Side-chain swaps in a minibinder against a tRNA-binding protein

The site on this tRNA-binding protein from Acetobacteraceae poses a mixed chemical problem. An exposed strand edge offers backbone hydrogen bonds, nonpolar side chains lie among arginines and an aspartate, and the adjoining loop is built partly from glycine and proline. A binder has to cover the nonpolar surface while finding partners for the polar groups that it takes out of water.

Target sequence: MEPDSGQPAFSTASDALDIRVGTVTQARLDAGVTQMWIDFGPQFGIRRTATKLSKRYKADQLIGSQVCAVVNPRPQVTSFNQVLALGMPDRSGEVVLIRPDQRVPDGGKLF

Starting minibinder, 92 residues: MRLYVYEGSGLIAEIVLEPNPEDPEYVDATVRERTDDGVYEYEIIFRREDLGLSNDLNPVLDDEPAEFTITIDGRRYRARRDGDRYVAERID

Every effect reported here rests on how a computer model rates a predicted interface, so structures and outcomes alike are computed, not measured.

At the start, the binder's fourth strand pairs with the target, binder Ile45 bonding backbone to backbone with target Ile46. On the same strand, Tyr40 rests against target Arg74, Ile44 against target Gly45 and Arg47, and Phe46 against target Phe44 and Gly45, while Glu43 forms a salt bridge with target Arg48. Elsewhere, binder Tyr26 meets target Ile46 and binder Asp50 meets target Pro42. The binder's Asp37 and Asp73 pair with the target's Arg74 and Arg47, respectively. Each mutant is made from the best design so far, the incumbent, and compared with it.

1. Glutamine in place of Glu41, on the binder's fourth strand, leaves predicted binding about the same. The glutamate only grazes target Gln82, and the glutamine holds no lasting contact. The negative charge here appears dispensable, and the starting design remains the incumbent.

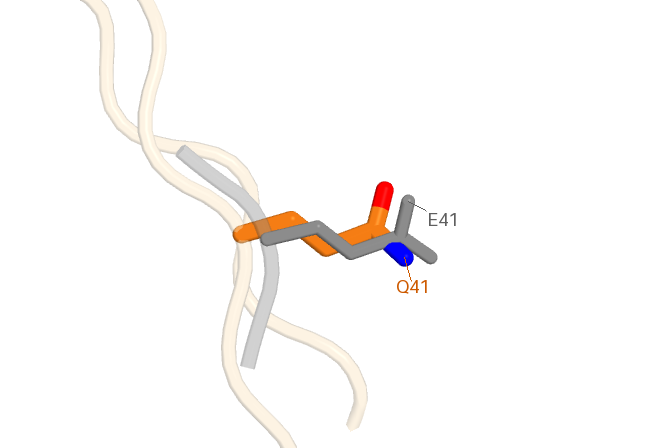
Glutamine in place of binder Glu41, with the old side chain gray and the new one orange; target residues, blue in these close-ups, are too distant to be drawn here. Each close-up shows one of several predicted models, with close polar atoms joined by dashes; only those that persist from model to model count as bonds in the text.

2. With threonine in place of Glu43, also on the fourth strand, the mutant underperforms badly in silico. The glutamate makes a salt bridge to target Arg48 and a hydrogen bond involving backbone to target Gln82, whereas the mutant cannot be placed on the target with confidence. A short, neutral threonine probably lacks both the reach and the charge to engage the arginine. Glu43 stays.

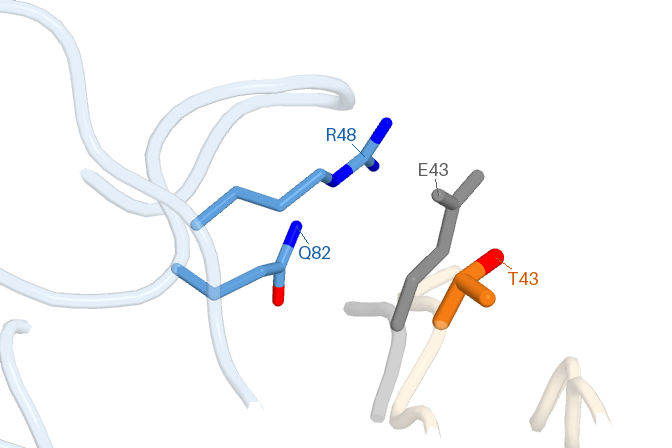
Threonine in place of binder Glu43, beside target Arg48 and Gln82.

3. Asparagine in place of Asp73, in a binder loop, together with threonine in place of Arg76, on the sixth strand, is predicted to boost binding. Asp73 has a salt bridge to target Arg47 and a hydrogen bond to target Asn72. The new asparagine instead hydrogen-bonds to that arginine and pairs its backbone with that of target Gln43. Binder position 76 has no stable contact before or after. A better-seated loop may repay the lost charge pair, although neither swap is tested alone. Both are carried forward in the new incumbent.

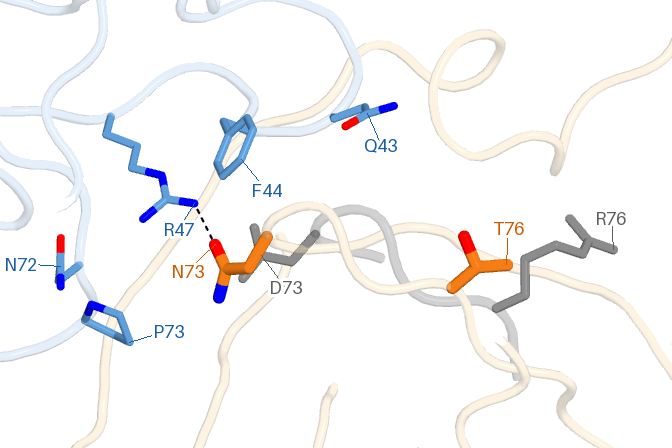
Asparagine in place of binder Asp73 and threonine in place of Arg76, with target Gln43, Phe44, Arg47, Asn72 and Pro73.

4. A mutant with tryptophan in place of Asp50, in a loop, and alanine in place of Thr71, on the fifth strand, outperforms the incumbent in silico. The aspartate lies only against target Pro42, but the tryptophan spreads across target Asp39, Gly41, Pro42, Gly45 and Ile46. Glycines leave the backbone exposed, which plausibly suits a broad, flat ring. Binder position 71 touches target Gln43 with either side chain. The binder also shifts, and its Ile45 now packs against target Ile46. This comparison cannot divide the credit between the swaps, and both are kept.

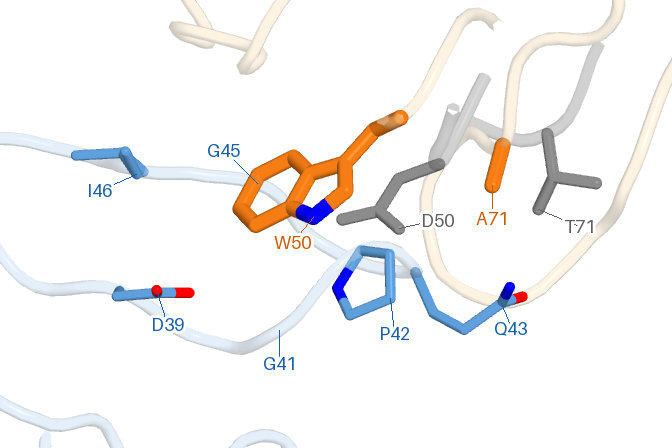
Tryptophan in place of binder Asp50 and alanine in place of Thr71, with target Asp39, Gly41, Pro42, Gln43, Gly45 and Ile46.

5. Proline in place of Val60, in a binder loop, gives what is expected to be a stronger binder. Neither residue has a persistent contact with the target, so the contacts do not explain the gain. Proline restricts backbone rotation and might steady the loop in a useful shape. Pro60 joins the incumbent.

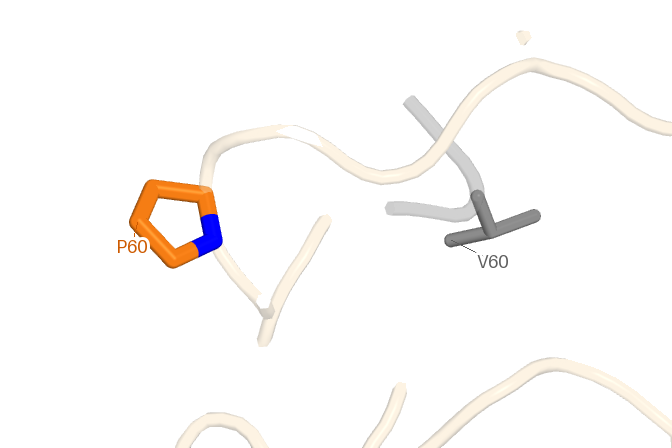
Proline in place of binder Val60, with the old binder laid onto the new pose and no target residue near enough to draw.

6. Leucine in place of Tyr42, on the fourth strand, is predicted to diminish binding sharply. The tyrosine only brushes target Arg47 and Gln82, yet no reliable complex emerges with leucine. Such light contacts hardly account for the loss. The aromatic ring may instead support the binder's own structure around the pairing strand, in a way that a branched aliphatic chain cannot. The swap is dropped.

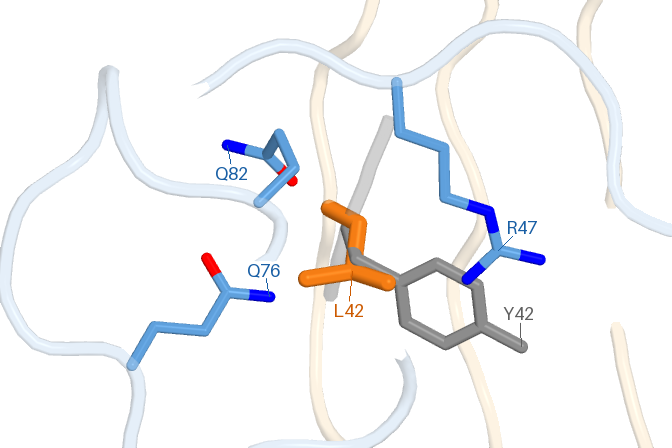
Leucine in place of binder Tyr42, overlaid on the earlier pose near target Arg47, Gln76 and Gln82.

7. Threonine in place of Ala71 restores the original fifth-strand residue, and the mutant underperforms in silico. Both side chains sit against target Gln43, so no change of partner explains the difference. The smaller alanine may simply fit more easily beside the target loop. This reversal isolates one swap from mutant 4 and shows that Ala71 contributes to the prediction in the present background, so it is retained.

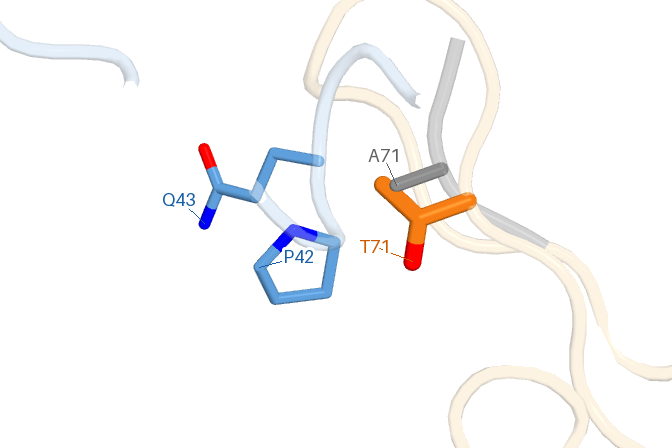
Threonine in place of binder Ala71, next to target Pro42 and Gln43.

8. With glycine in place of Tyr40, on the fourth strand, the design is expected to be a much weaker binder. The tyrosine lies against target Arg74, while glycine merely skims target Pro75. The binder moves, losing the salt bridge from its own Arg47 to target Asp39 and the backbone hydrogen bond from its Gly74 to target Gln43. An aromatic ring is a good partner for arginine and probably anchors this end of the strand, which glycine may also make too flexible. The incumbent stands.

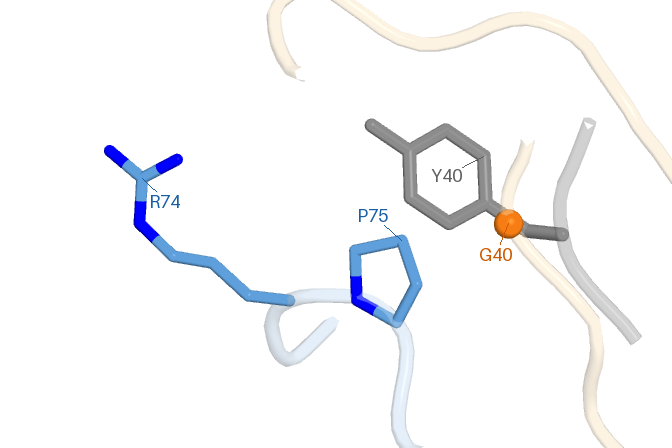
Glycine in place of binder Tyr40, with target Arg74 and Pro75.

9. Glutamate in place of Tyr40 and leucine in place of Glu41, neighbors on the fourth strand, together underperform by a wide margin in silico. In the incumbent, Tyr40 contacts target Arg74 and Glu41 has no regular partner on the target. The mutant has no well-defined bound position. Glutamate could in principle pair with the arginine, so the result suggests, as mutant 8 does, that the ring matters, though the leucine may share the blame. Neither swap is kept.

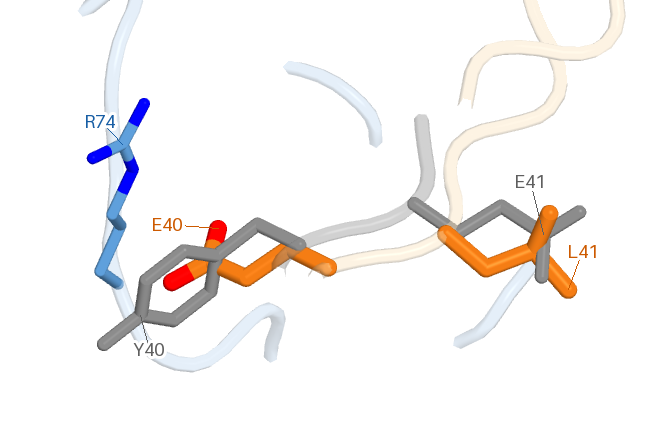
Glutamate in place of binder Tyr40 and leucine in place of Glu41, overlaid on the earlier pose with target Arg74.

10. Alanine in place of Ile45, on the fourth strand, is predicted to diminish binding. The backbone hydrogen bond to target Ile46 survives, but the packing against that residue disappears. This separates two jobs of a strand residue: the backbone does the pairing, and the larger side chain apparently adds nonpolar contact that a methyl group cannot supply. The binder keeps Ile45.

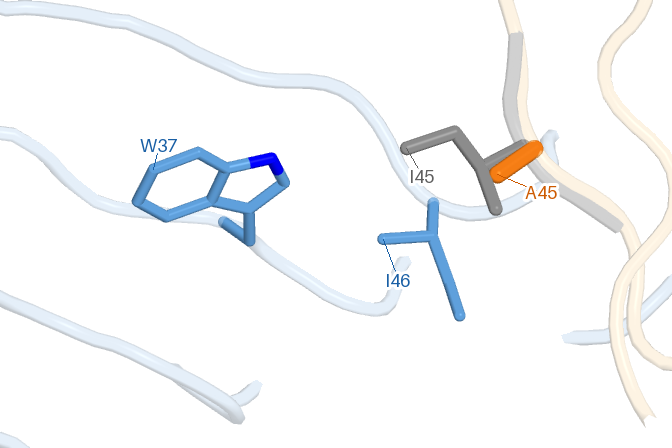
Alanine in place of binder Ile45, beside target Trp37 and Ile46.

11. The mutant carrying leucine in place of Glu33, on the third strand, underperforms heavily in silico. The glutamate has no sustained target contact, whereas the leucine settles against target Phe10 and Thr12. In the shifted complex, binder Ile15, Val31 and Ile44 also gather on target Phe10. Meanwhile, binder Ile45, Arg47 and Ala71 lose their packing on target Ile46, salt bridge to target Asp39 and packing on target Gln43, respectively. The added nonpolar surface seems to draw the binder toward a competing patch at the expense of better contacts. Glu33 stays.

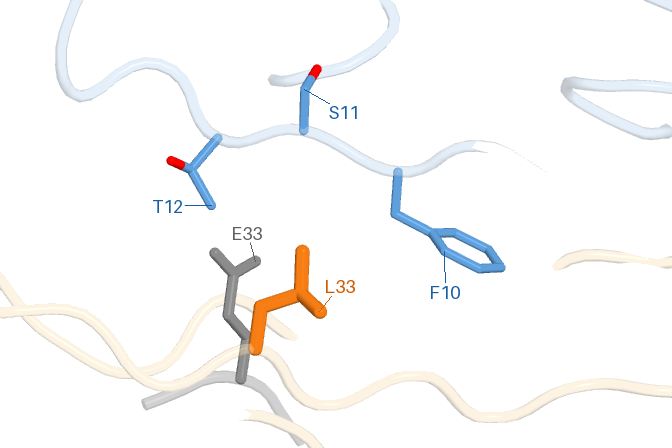
Leucine in place of binder Glu33, with the old binder laid onto the new pose near target Phe10, Ser11 and Thr12.

12. Aspartate in place of Tyr42, on the fourth strand, combined with tryptophan in place of loop residue Asn73, is expected to make a far weaker binder. The incumbent's Asn73 pairs backbones with target Gln43, leans on target Phe44 and hydrogen-bonds to target Arg47, while its Tyr42 has only glancing contacts. No trustworthy arrangement is found for the mutant. Tryptophan may be too bulky for the asparagine's niche, but replacing Tyr42 alone is already costly in mutant 6, so either swap could be responsible. Both are discarded.

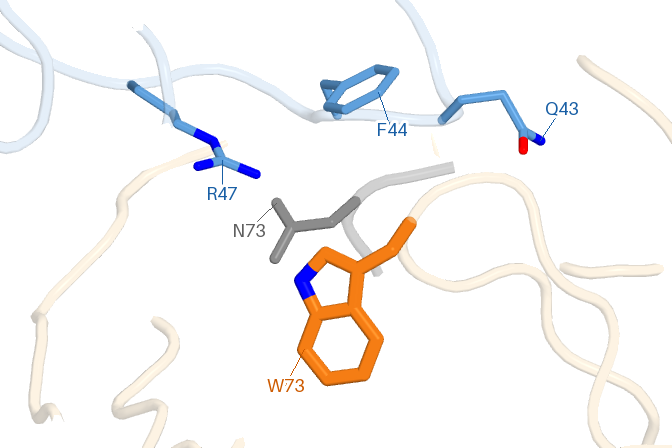
Tryptophan in place of binder Asn73, overlaid on the earlier pose with target Gln43, Phe44 and Arg47.

13. Lysine in place of Glu43 reverses a charge on the fourth strand and is predicted to diminish binding greatly. The backbone hydrogen bond to target Gln82 persists, but the packing there and the salt bridge to target Arg48 are gone. Binder Arg47 and Trp50 also lose their contacts with target Asp39. Lysine probably repels target Arg48, and since neutral threonine also fares poorly, the simplest inference is that this position needs its negative charge. The incumbent is unchanged.

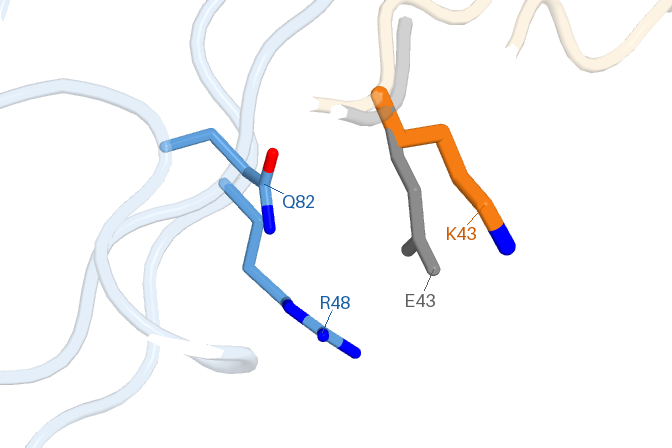
Lysine in place of binder Glu43, with target Arg48 and Gln82.

14. With histidine in place of both Tyr42 and Ile44, on the fourth strand, the mutant severely underperforms in silico. Ile44 normally covers target Gly45 and Arg47, and Tyr42 lightly touches target Arg47 and Gln82. With the histidines, the binder's placement becomes uncertain. A polar imidazole is plausibly a poor substitute for isoleucine's hydrocarbon, but that effect cannot be separated from the loss of the tyrosine. Neither swap goes forward.

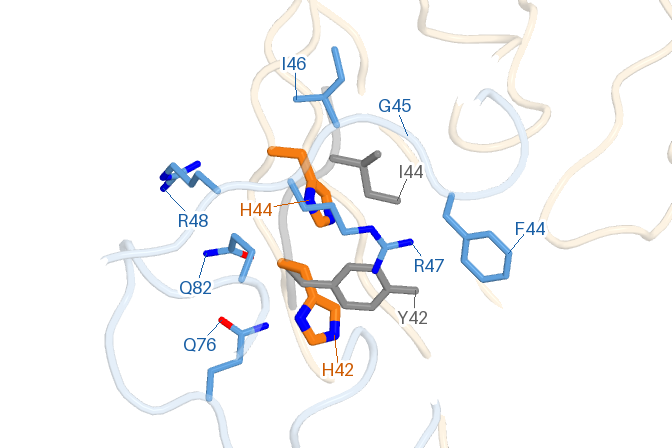
Histidines in place of binder Tyr42 and Ile44, overlaid on the earlier pose with target Phe44 through Arg48, Gln76 and Gln82.

15. Phenylalanine in place of Glu33, on the third strand, and glutamine in place of Glu43, on the fourth, are together predicted to diminish binding steeply. Of the original residues, only Glu43 steadily engages the target, at Arg48 and Gln82, and the mutant yields no dependable complex. Glutamine keeps the glutamate's shape but not its charge, and phenylalanine puts a nonpolar group where leucine fared badly. Both explanations agree with earlier mutants, and neither is isolated here. The two glutamates remain.

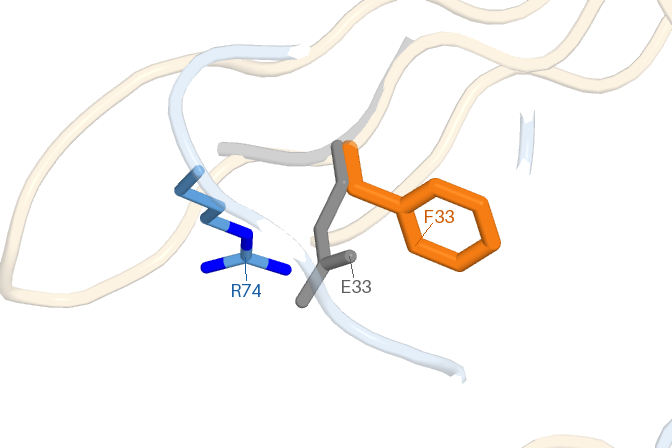
Phenylalanine in place of binder Glu33, overlaid on the earlier pose near target Arg74.

16. Two loop swaps, leucine in place of Trp50 and glutamine in place of Gly74, produce what is expected to be a much weaker binder. The incumbent's Trp50 spans the target loop from Asp39 to Ile46, and its Gly74 bonds to the backbone of target Gln43. The prediction settles on no convincing position for the mutant. Leucine lacks the indole's flat face, and glutamine may resist a backbone turn that glycine allows, so either could undo the fit. Both swaps are set aside.

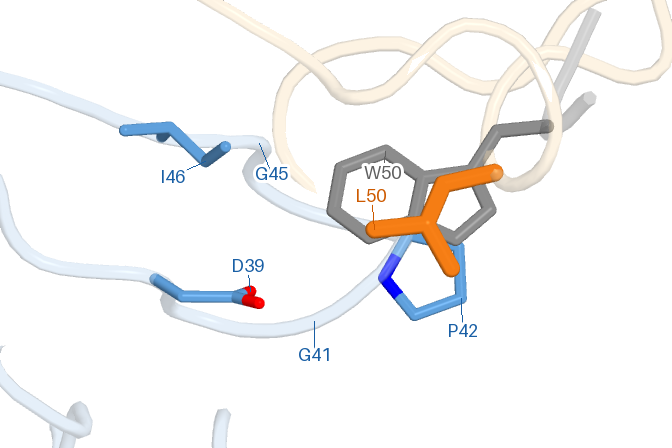
Leucine in place of binder Trp50, overlaid on the earlier pose with target Asp39, Gly41, Pro42, Gly45 and Ile46.

17. Tyrosine in place of Phe46, on the fourth strand, performs about level with the incumbent in silico. The phenylalanine rests on target Gly45, while the tyrosine makes only faint contact with target Pro42. The added hydroxyl seems to be tolerated without offering anything useful, and the incumbent keeps Phe46.

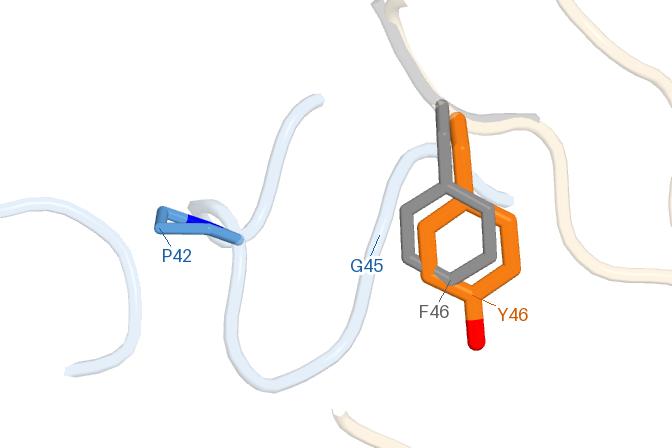
Tyrosine in place of binder Phe46, beside target Pro42 and Gly45.

18. A mutant with phenylalanine in place of Glu41, on the fourth strand, and valine in place of Ile72, on the fifth, greatly underperforms in silico. Binder position 41 has no consistent target contact in either form, and position 72 just grazes target Gln43 in both, so the contacts leave the loss unexplained. A disturbance of the binder's own packing is possible, from either swap. The incumbent holds.

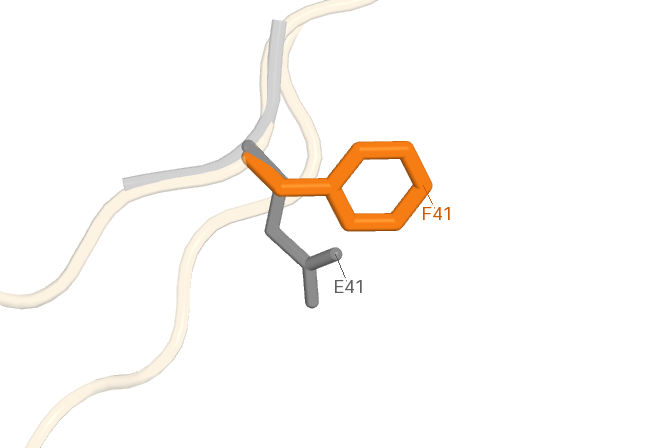
Phenylalanine in place of binder Glu41, with no target residue close enough to be drawn.

The best design overall is mutant 5, which far outperforms the starting design in silico and has a confidently predicted interface. It carries tryptophan in place of Asp50, proline in place of Val60, alanine in place of Thr71, asparagine in place of Asp73 and threonine in place of Arg76.

Final sequence: MRLYVYEGSGLIAEIVLEPNPEDPEYVDATVRERTDDGVYEYEIIFRREWLGLSNDLNPPLDDEPAEFTIAINGRTYRARRDGDRYVAERID

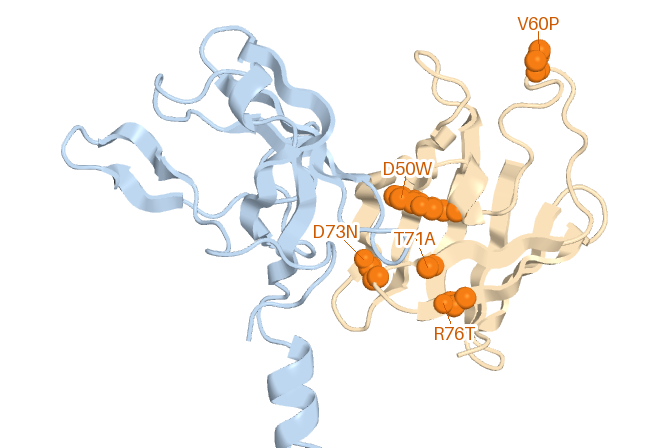
The whole final complex, with the target pale blue, the binder pale orange and the side chains that differ from the start shown as orange spheres.

For this target, the predictions favor a binder strand that pairs with the backbone of target Ile46 and carries side chains matched to the surface alongside. On the binder, that means an aromatic ring at position 40 against target Arg74, a glutamate at 43 for target Arg48, and a substantial nonpolar side chain at 45 against target Ile46, which binder Tyr26 also touches. Binder Ile44 covers target Gly45 and Arg47, the binder's own Arg47 pairs with target Asp39, and binder position 46 accepts either phenylalanine or tyrosine.

Around the target's glycine-containing loop, the favored design lays a broad tryptophan ring at binder position 50, keeps position 71 small, and uses Asn73 and Gly74 to bond with the backbone of target Gln43. Of these, only the alanine at 71 is tested on its own. Away from the contacts, the predictions also favor proline at binder position 60.

The predictions argue against removing or reversing the charge of binder Glu43, trimming Tyr40 or Ile45, and making position 33 nonpolar, where new contacts can come at the cost of established ones. They also disfavor replacing binder Tyr42, even though it scarcely meets the target.